User: The target is a DUF59 domain-containing protein from Nitrososphaerota.

Target sequence, possibly one domain of the protein: MDKEKVLDQIWENLSYVIDPEVGVSILDLNLVQKLELSDDGTVNIEVRMTTPACPAMLAYQLANDVVEALKKVPEVKKINFKLLDHYMADQINEAIKESLEEKPA

Starting nanobody, numbered sequentially like the target: EVQLVESGGGLVQAGGSLRLFCAASGFTVSNFHMAWLRQAPGKRREWVALISVGGTTFYADSVKDRFTISRDNAKNTVSLQMNSLKPEDTAIYFCARISVKEGTLWGQGTQVTVSS

Structure prediction before any mutation:
Amino acid sequence: MDKEKVLDQIWENLSYVIDPEVGVSILDLNLVQKLELSDDGTVNIEVRMTTPACPAMLAYQLANDVVEALKKVPEVKKINFKLLDHYMADQINEAIKESLEEKPA
Amino acid sequence: EVQLVESGGGLVQAGGSLRLFCAASGFTVSNFHMAWLRQAPGKRREWVALISVGGTTFYADSVKDRFTISRDNAKNTVSLQMNSLKPEDTAIYFCARISVKEGTLWGQGTQVTVSS
């Protein structure tokens, strides 16, 4: 794959993800702490909330929006998502992992 | 073939309770994160409650301790128990199946109106 073009598309899609508390792109708030793309299409992404105590439902919503934005990029084959430093980070990370490993209906 | 049908909405006085039900067909509710969202007139749809595949629940701060999401795997349903209702809870309530692969599946919605 052309990693630079794929990364540009990933960043463009992430620019449309809005922090629901602030109403501003997560890129303008510098919430993406790590973004790595491997040659096999694996993305490692780490995201921080604007506050560690933000409401858990909003943190889940943001996390879900991030992974949905990544899934829209065809070259992205696997997503390893980690929410950092939120009081419910473990539970949110597990819920996101479950959604990415979704079984057929 | 795949669908969600909400029921249980209606008119209730402030301080009252309602229980919403969501019947799923064409898929198994325990294989997906299931959620309730709501939309008040002139406002964007907001997340109210979610139950994960693993059974973990998440709530909006505005409904925490008043609303309870639950799942009945034998009946293939999700429900929302709403207690201590306030006029600001007035909205159309939607059941949703969350899928990163297929996108969100919505029900038709059920109206909840809380009078003061």
């Amino acid at each position: 794959m052309d990693k630079e073009k794929v990364l540009d598309q990933i960043w463009e899609n992430l620019s449309y993800v809005i922090d629901p508390e602030v109403g501003v792109s997560i890129l303008d708030l510098n919430l993406v702490q790590k973004l790595e793309l491997s040659d096999d299409g694996t993305v490692n992404i780490e995201v921080r909330m604007t506050t560690p105590a933000c409401p858990a439902m909003l943190a889940y919503q943001l996390a879900n929006d991030v992974v949905e934005a990544l899934k829209k990029v065809p070259e992205v084959k696997k997503i390893n998502f980690k929410l950092l430093d939120h009081y419910m980070a473990d539970q949110i990370n597990e819920a996101i992992k479950e959604s990415l490993e979704e079984k057929p209906a | 073939e795949v669908q969600l049908v909400e029921s249980g909405g209606g008119l209730v006085q402030a301080g009252g309770s309602l229980r919403l039900f969501c019947a799923a067909s064409g898929f198994t509710v325990s294989n997906f994160h299931m959620a309730w969202l709501r939309q008040a007139p002139g406002k964007r749809r907001e997340w109210v409650a979610l139950i994960s595949v693993g059974g973990t629940t998440f709530y909006a701060d505005s409904v925490k301790d008043r609303f309870t999401i639950s799942r009945d795997n034998a009946k293939n349903t999700v429900s929302l128990q709403m207690n201590s209702l306030k006029p600001e809870d007035t909205a159309i309530y939607f059941c949703a199946r969350i899928s990163v692969k297929e996108g969100t599946l919505w029900g038709q919605g059920t109206q909840v109106t809380v009078s003061s």

All structures and binding effects discussed here are computed rather than observed.

Does Phe58→Leu + Tyr59→Phe + Thr104→Gln turn this nanobody into a better or a worse binder?

Reply: A far worse binder, by prediction. In the starting design, our reference, Phe58 of CDR2 rests against target Met57, Met88, Gln91, Ile92 and Ala95, while binder Tyr59 and Thr104 only graze the target. The variant has no reliably modelled position. Losing an aromatic ring from that mostly hydrophobic patch is a plausible cause, though the three changes cannot be separated.

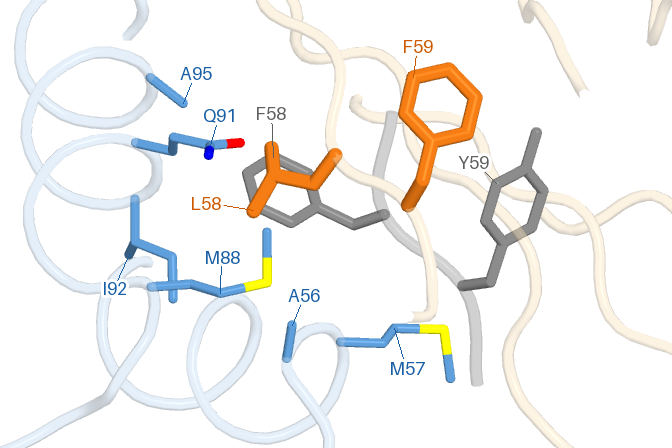
Phe58→Leu + Tyr59→Phe, with old side chains gray, new ones orange and target residues, including Met57, Met88 and Ile92, blue. The close-ups each come from a single predicted structure, whose polar contacts are dashed; the text follows the consensus of the predictions, so the two can differ.

User: Is binding enhanced by Phe27→Ile + His33→Gln?

Reply: No, it is predicted to be diminished. In CDR1, Ile27 loses Phe27's contact with target Ala105. Binder His33 lies against target Tyr60, Ala95 and Glu98 and hydrogen-bonds to the Ala95 backbone, whereas Gln33 bonds to target Tyr60 and Asn64. Binder Trp47 also gains a hydrogen bond to target Gln61, but the new bonds apparently do not repay the losses.

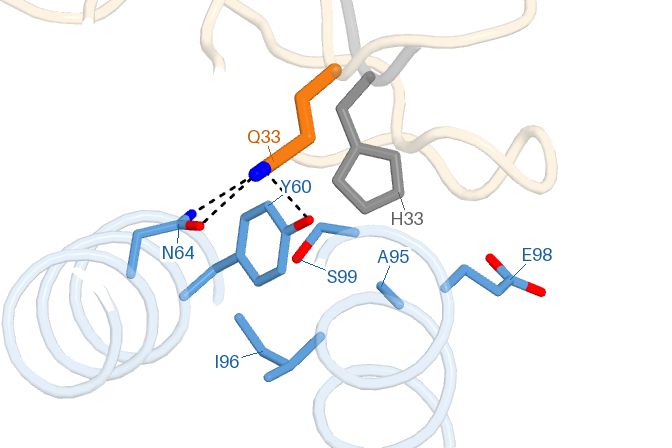
His33→Gln near target Tyr60, Asn64 and Ala95.

User: If I order Gly26→Tyr + Asn31→Ser + Phe32→Ile, should I expect better or worse binding than the reference?

Reply: Much worse; predicted binding drops sharply. Binder Phe32 leans on target Glu102 and Ala105, while its CDR1 neighbours Gly26 and Asn31 only brush the end of the target chain. No dependable complex emerges. Phe32 has the most contact to lose, but replacing a flexible glycine could also distort the loop.

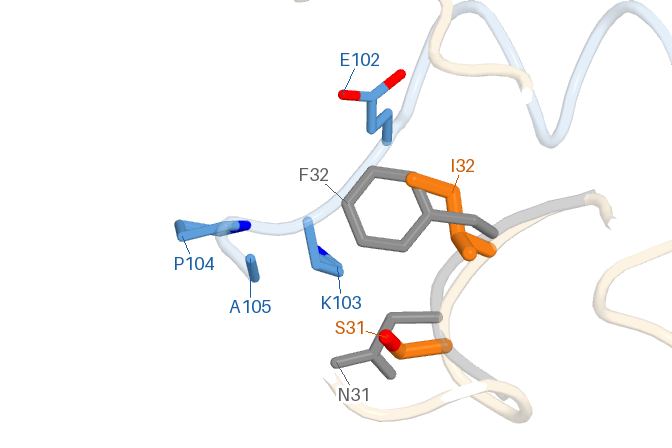
Phe32→Ile + Asn31→Ser, overlaid on the reference pose, near target Glu102, Pro104 and Ala105.

User: Assume Ser52→Gly + Ser99→Leu is introduced. Is binding predicted to drop?

Reply: Yes, it is predicted to drop steeply. Binder Ser99 in CDR3 hydrogen-bonds to target Glu102, and binder Ser52 in CDR2 skims target Ala95 and Glu98. The variant's placement is uncertain. Leucine cannot supply the hydroxyl's bond and may crowd a polar site, while glycine may loosen CDR2.

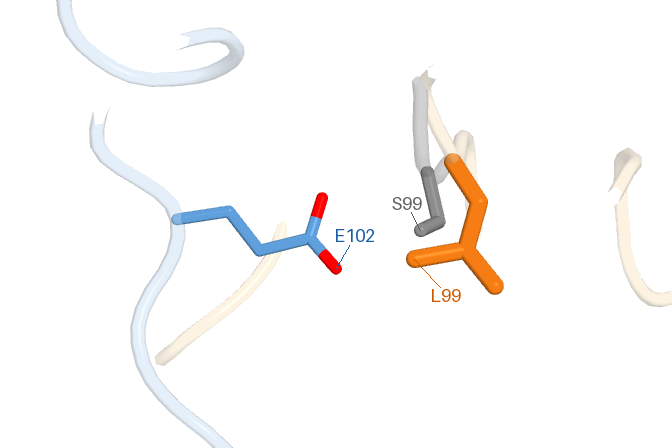
Ser99→Leu, overlaid on the reference pose, beside target Glu102.

User: Is Phe27→Tyr + Phe58→Leu predicted to bind more strongly?

Reply: No, it is predicted to bind far more weakly. Binder Tyr27 keeps the contact with target Ala105. Binder Leu58 touches target Met57 and Tyr60 but no longer reaches Met88, Gln91, Ile92 or Ala95. This suggests that leucine, though hydrophobic, cannot span the patch as phenylalanine does, but a cost from Tyr27 is not excluded.

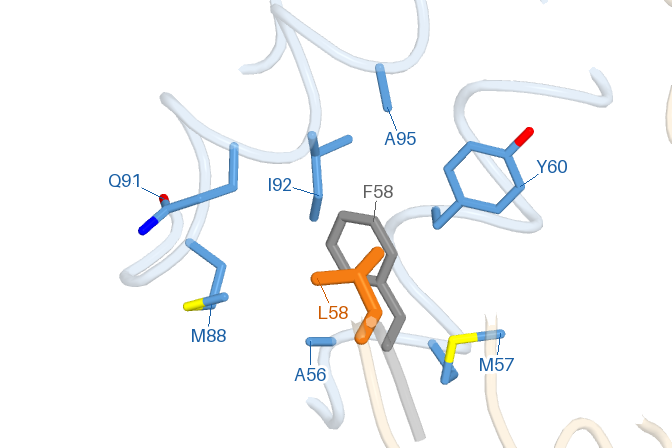
Phe58→Leu among target Met57, Tyr60, Met88 and Ile92.

User: Does Phe58→Pro + Ile98→Pro make a better or a worse binder?

Reply: A much worse one, as modelled. The ring at binder position 58 is gone, as is Ile98 of CDR3, which lightly touches target Tyr60, Asn64 and Glu102. No trustworthy pose results. Proline restricts the backbone and removes an amide hydrogen, so either change could also disturb the nanobody's own shape.

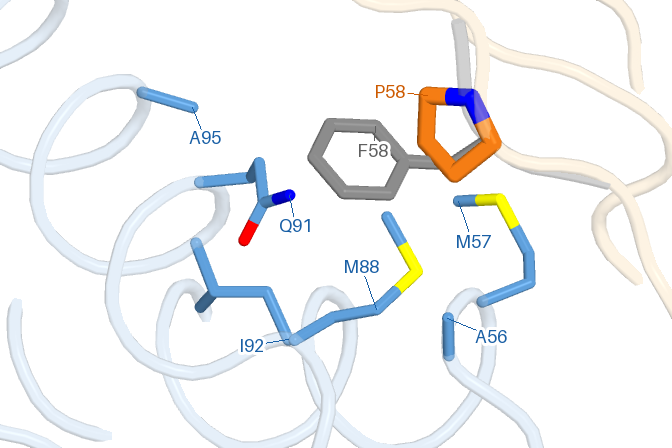
Phe58→Pro, overlaid on the reference pose, near target Met57, Met88 and Ile92.

User: Does Phe32→Ile + His33→Tyr + Thr56→Leu enhance binding?

Reply: No, computed binding is greatly diminished. This step alters three contacts at once: binder Phe32 with target Glu102 and Ala105, binder His33 with the target's Ala95 backbone, and binder Thr56 with target Gln91. Tyrosine may be too large for histidine's place, but without a settled pose that remains a guess.

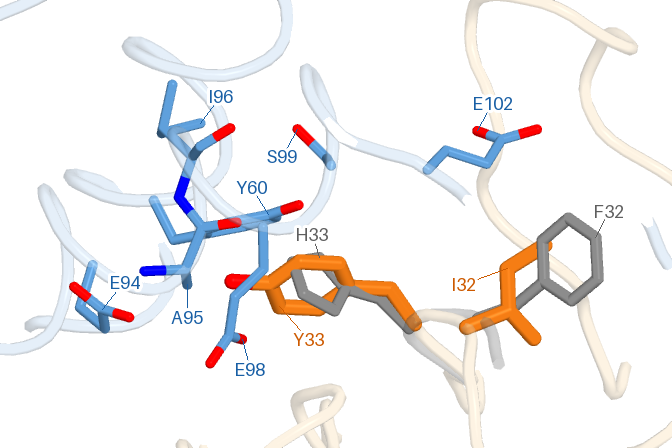
His33→Tyr + Phe32→Ile, overlaid on the reference pose, near target Tyr60, Ala95 and Glu102.

User: I'm considering Val100→Leu + Lys101→Arg + Thr104→Asn. Does it bind better or worse than the reference?

Reply: Better; predicted binding improves, and this variant becomes the reference. In CDR3, Leu100 keeps valine's contacts with target Val67 and Lys71 and adds target Glu68, Ser99 and Leu100. Binder Arg101 hydrogen-bonds to the backbone of target Glu102, a residue that lysine only grazes. Binder position 104 stays marginal. Leucine's reach across two helices and arginine's new bond probably help, in unknown shares.

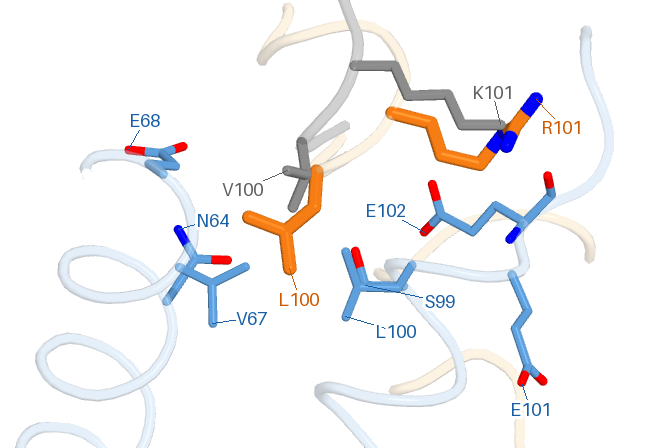
Val100→Leu + Lys101→Arg near target Val67, Glu68, Leu100 and Glu102.

User: Suppose Leu50→Ile + Phe58→Ile is introduced. Is binding predicted to drop?

Reply: Yes, a large drop is predicted. Binder Leu50 in CDR2 sits against target Met57 and Tyr60, next to the patch under binder Phe58. The variant cannot be placed reliably. Both replacements are hydrophobic but branch close to the backbone, which suggests that shape matters here as well as hydrophobicity.

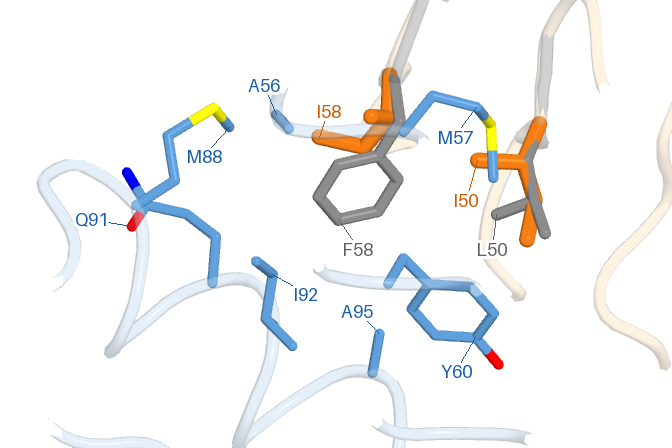
Phe58→Ile + Leu50→Ile, overlaid on the reference pose, near target Met57, Tyr60 and Ile92.

User: Is Phe58→Trp + Leu100→Thr expected to bind more strongly?

Reply: No, it is expected to bind far more weakly. No convincing complex forms in the prediction. Tryptophan is aromatic but may be too bulky between target Met57 and Ile92, while the shorter, more polar threonine probably cannot match leucine's reach from target Val67 to Leu100. Either could account for the loss.

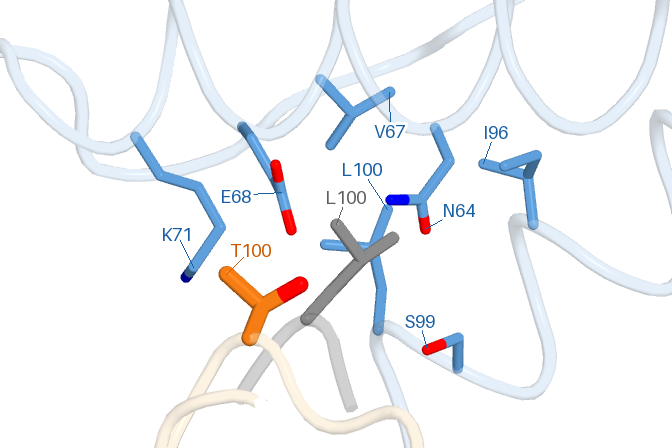
Leu100→Thr, overlaid on the reference pose, near target Val67, Glu68 and Leu100.

User: Would Val53→Gln + Tyr59→His give a better or a worse binder?

Reply: A far worse binder is predicted. In CDR2, Gln53 still lies against target Glu98, and His59, like tyrosine, only brushes target Met57. Elsewhere, binder Leu100 loses touch with target Val67. These small differences do not explain so large a decline.

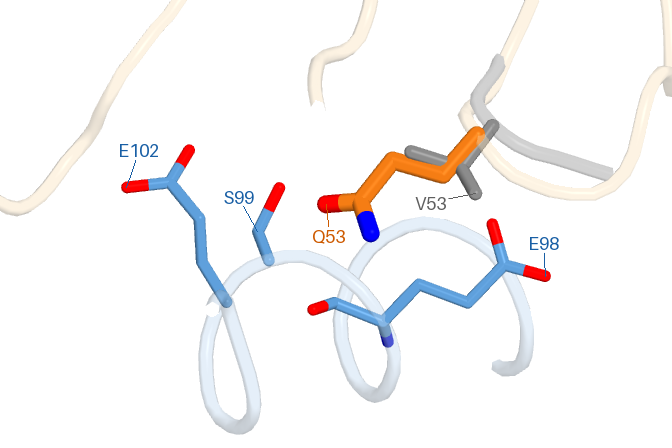
Val53→Gln near target Glu98, Ser99 and Glu102.

User: Is binding enhanced by Leu100→Ser + Glu102→Asp?

Reply: No, it is diminished in the prediction. Binder Ser100 trades leucine's broad packing for hydrogen bonds to target Glu68 and Lys71, plus one from its backbone to target Glu102. Binder Asp102 also brings a negative charge near that same glutamate. Repulsion may contribute, and bonds that compete with water may be a poor exchange for buried hydrophobic surface.

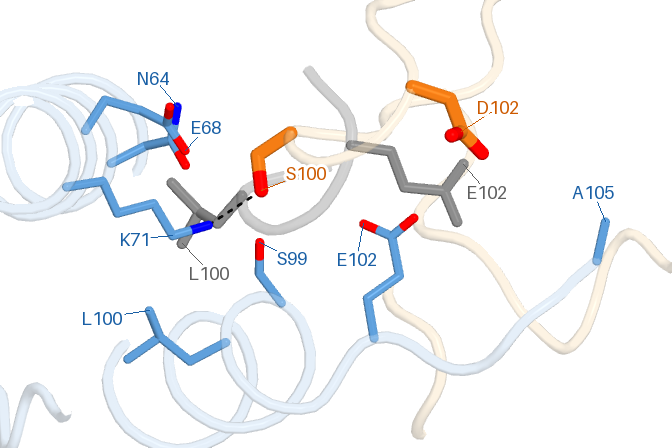
Leu100→Ser + Glu102→Asp near target Glu68, Lys71 and Glu102.

User: If I order Leu100→Val + Arg101→Ile, will it bind better or worse than the reference?

Reply: Worse; modelled binding drops. Binder Val100 touches target Glu68 and Ser99 but misses target Val67, Lys71 and Leu100. Binder Ile101 rests on target Glu102 without arginine's hydrogen bond. Both losses fit the idea that this part of CDR3 benefits from longer side chains, one hydrophobic and one able to donate hydrogen bonds.

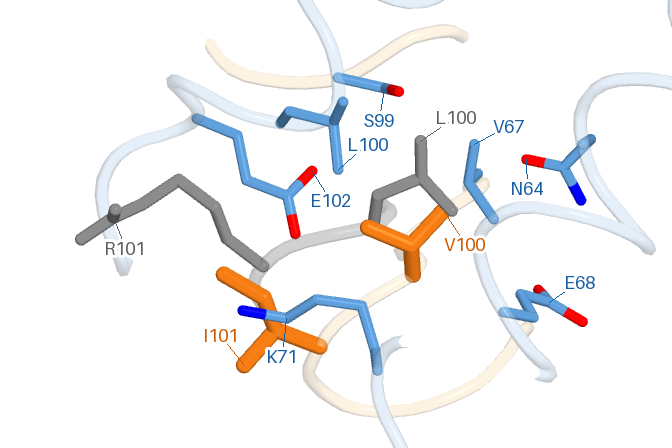
Leu100→Val + Arg101→Ile near target Val67, Glu68, Ser99 and Glu102.

User: Assume Arg97→Trp + Arg101→His is introduced. Is binding predicted to drop?

Reply: Yes, it is predicted to fall a long way. The variant has no dependable pose, and histidine may be too short to reproduce binder Arg101's bond to the target's Glu102 backbone. Binder Arg97 makes no consistent target contact, so any harm from tryptophan could be indirect, perhaps through the shape of CDR3.

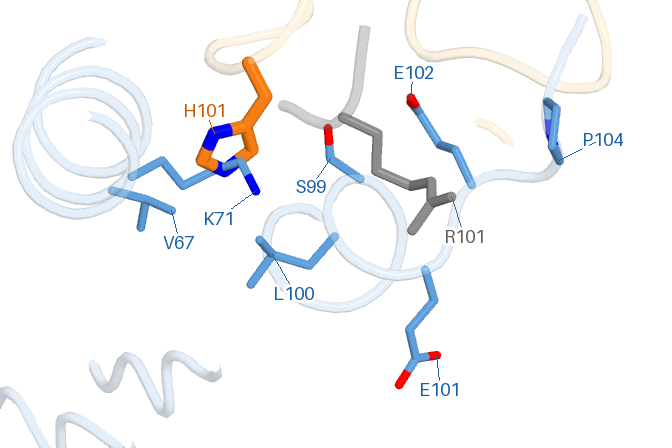
Arg101→His, overlaid on the reference pose, near target Leu100, Glu101 and Glu102.

User: Is Gly26→Ala + Leu50→Pro predicted to bind more strongly?

Reply: No, much weaker binding is predicted. Binder Gly26 has no lasting contact in the reference, whereas binder Leu50 meets target Met57 and Tyr60. The variant's position is unresolved. Proline is the likelier culprit, since it could both remove that packing and disrupt the strand leading into the CDR2 loop.

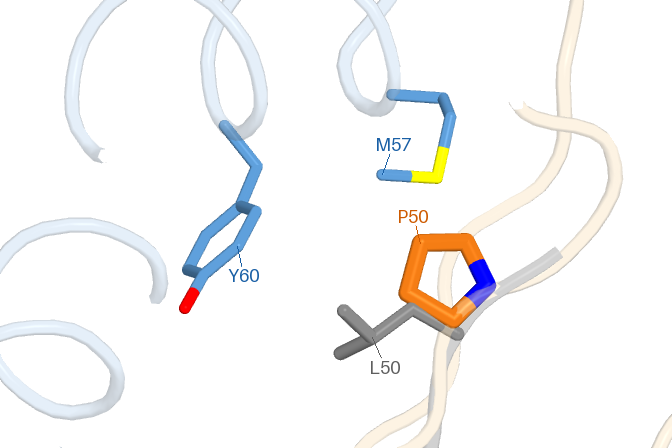
Leu50→Pro, overlaid on the reference pose, beside target Met57 and Tyr60.

User: Does His33→Leu + Leu50→Trp + Phe58→Asn make the binder better or worse?

Reply: Far worse, by computation. With no reliable pose, the reasons are inferred from chemistry. Leucine cannot make histidine's bond to the target's Ala95 backbone, tryptophan may crowd target Met57 and Tyr60, and asparagine puts a small polar group on the patch that binder Phe58 covers.

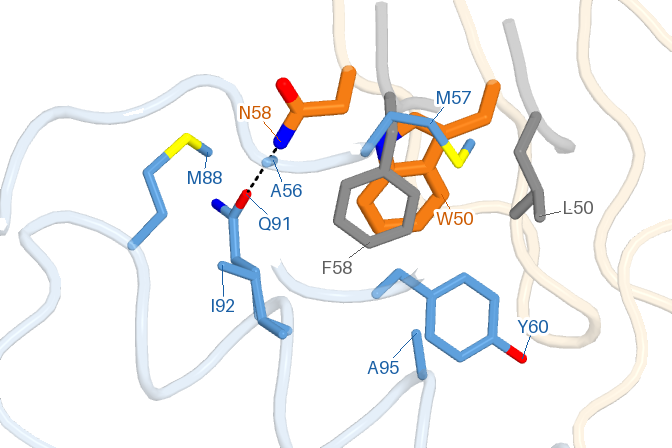
Phe58→Asn + Leu50→Trp near target Met57, Tyr60 and Met88.

User: Does Phe32→Leu + Ser99→Ile + Arg101→Tyr enhance binding?

Reply: No, predicted binding is severely diminished. All three original binder residues meet target Glu102: Phe32 by packing, and Ser99 and Arg101 through hydrogen bonds. The variant finds no clear placement, possibly because so much of the support for that target loop is altered together.

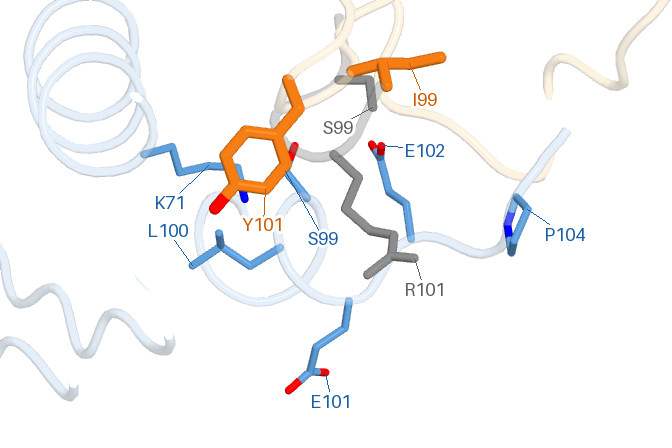
Arg101→Tyr + Ser99→Ile, overlaid on the reference pose, near target Leu100, Glu102 and Pro104.

User: I'm weighing Phe32→Tyr + His33→Asn. Does it bind better or worse than the reference?

Reply: Better; computed binding improves, and this becomes the reference. Binder Asn33 keeps the bond to the target's Ala95 backbone with a smaller side chain, and binder Tyr32 now lies against target Lys103. Binder Asn31 gains contacts with target Lys103 and Pro104, and binder Leu100 forms a backbone-to-backbone bond with target Ser99.

In exchange, binder Leu50 leaves target Met57, and binder Gly54 and Ser99 lose their bonds to target Glu98 and Glu102, respectively. The pair seems to allow a better fit to the end of the target chain, though neither change can be credited alone.

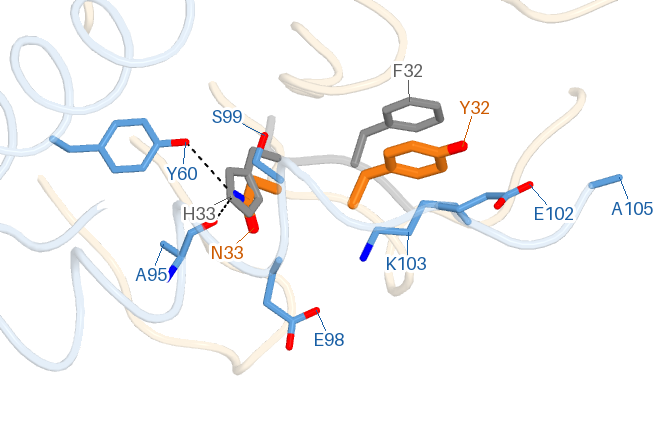
His33→Asn + Phe32→Tyr near target Ala95, Glu102 and Lys103.

User: Suppose Gly54→Ser + Thr56→Ile + Thr57→Leu is introduced. Is binding predicted to drop?

Reply: No, it is predicted to stay about level, and the reference is kept. In CDR2, Ser54 and Ser52 hydrogen-bond to target Glu98, Ile56 reaches target Glu94 as well as Gln91, and Leu57 only grazes target Met88. However, binder Asn31 and Tyr32 lose their hold on the target's Lys103 and Pro104 segment, so gains and losses may cancel.

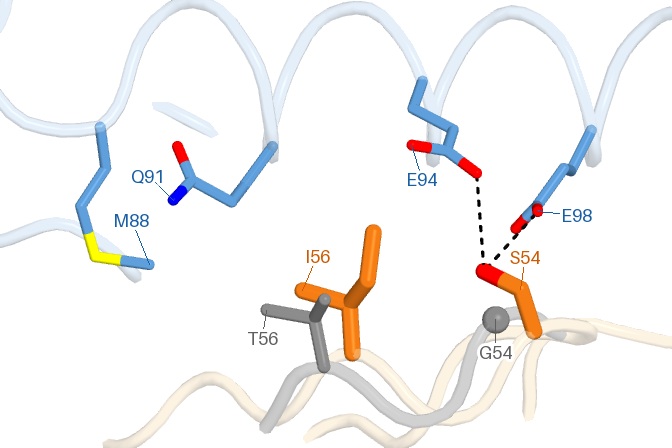
Thr56→Ile + Gly54→Ser near target Gln91, Glu94 and Glu98.

User: Which design is best overall, and what does this target want from a binder?

Reply: The best carries Phe32→Tyr + His33→Asn + Val100→Leu + Lys101→Arg + Thr104→Asn. It is predicted to bind far better than the start, with a confidently modelled interface.

Its sequence is: EVQLVESGGGLVQAGGSLRLFCAASGFTVSNYNMAWLRQAPGKRREWVALISVGGTTFYADSVKDRFTISRDNAKNTVSLQMNSLKPEDTAIYFCARISLREGNLWGQGTQVTVSS

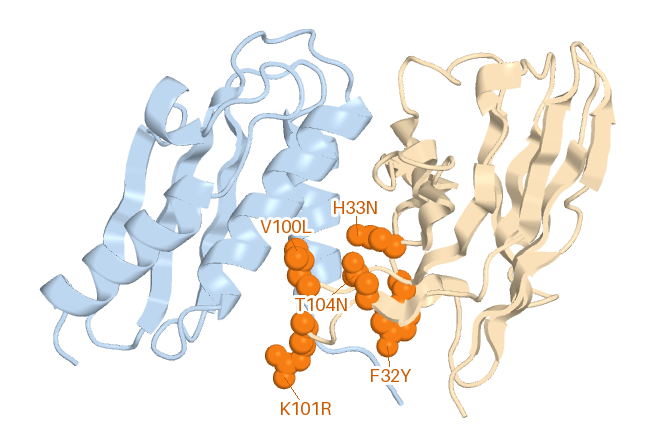
The whole final complex, with the target pale blue, the binder pale orange and side chains that differ from the start as orange spheres.

The predictions favor two hydrophobic anchors. Binder Phe58 covers target Ala56, Met57, Met88, Gln91 and Ile92, while binder Leu100 bridges target Asn64, Val67 and Glu68 on one helix and Ile96, Ser99 and Leu100 on another. Binder Trp47 and Leu50 add packing around target Tyr60.

Around these anchors, they favor hydrogen bonds to the target's final helix and tail. A compact polar residue at binder position 33, here asparagine, bonds to the target's Ala95 backbone, and binder Asn31 and the aromatic Tyr32 hold target Lys103. A long, positively charged residue suits binder position 101, where arginine forms a salt bridge with target Glu102 in the final model.

Every step combines changes, so rules for single positions are inferences. Still, all variants replacing binder Phe58 or Leu50 fare far worse, as do those with leucine or isoleucine at binder positions 32 or 99. The predictions also argue against shortening binder Leu100, replacing binder Arg101 or bringing an acidic side chain close to target Glu102. They favor adding hydrogen bonds while preserving the anchors' packing.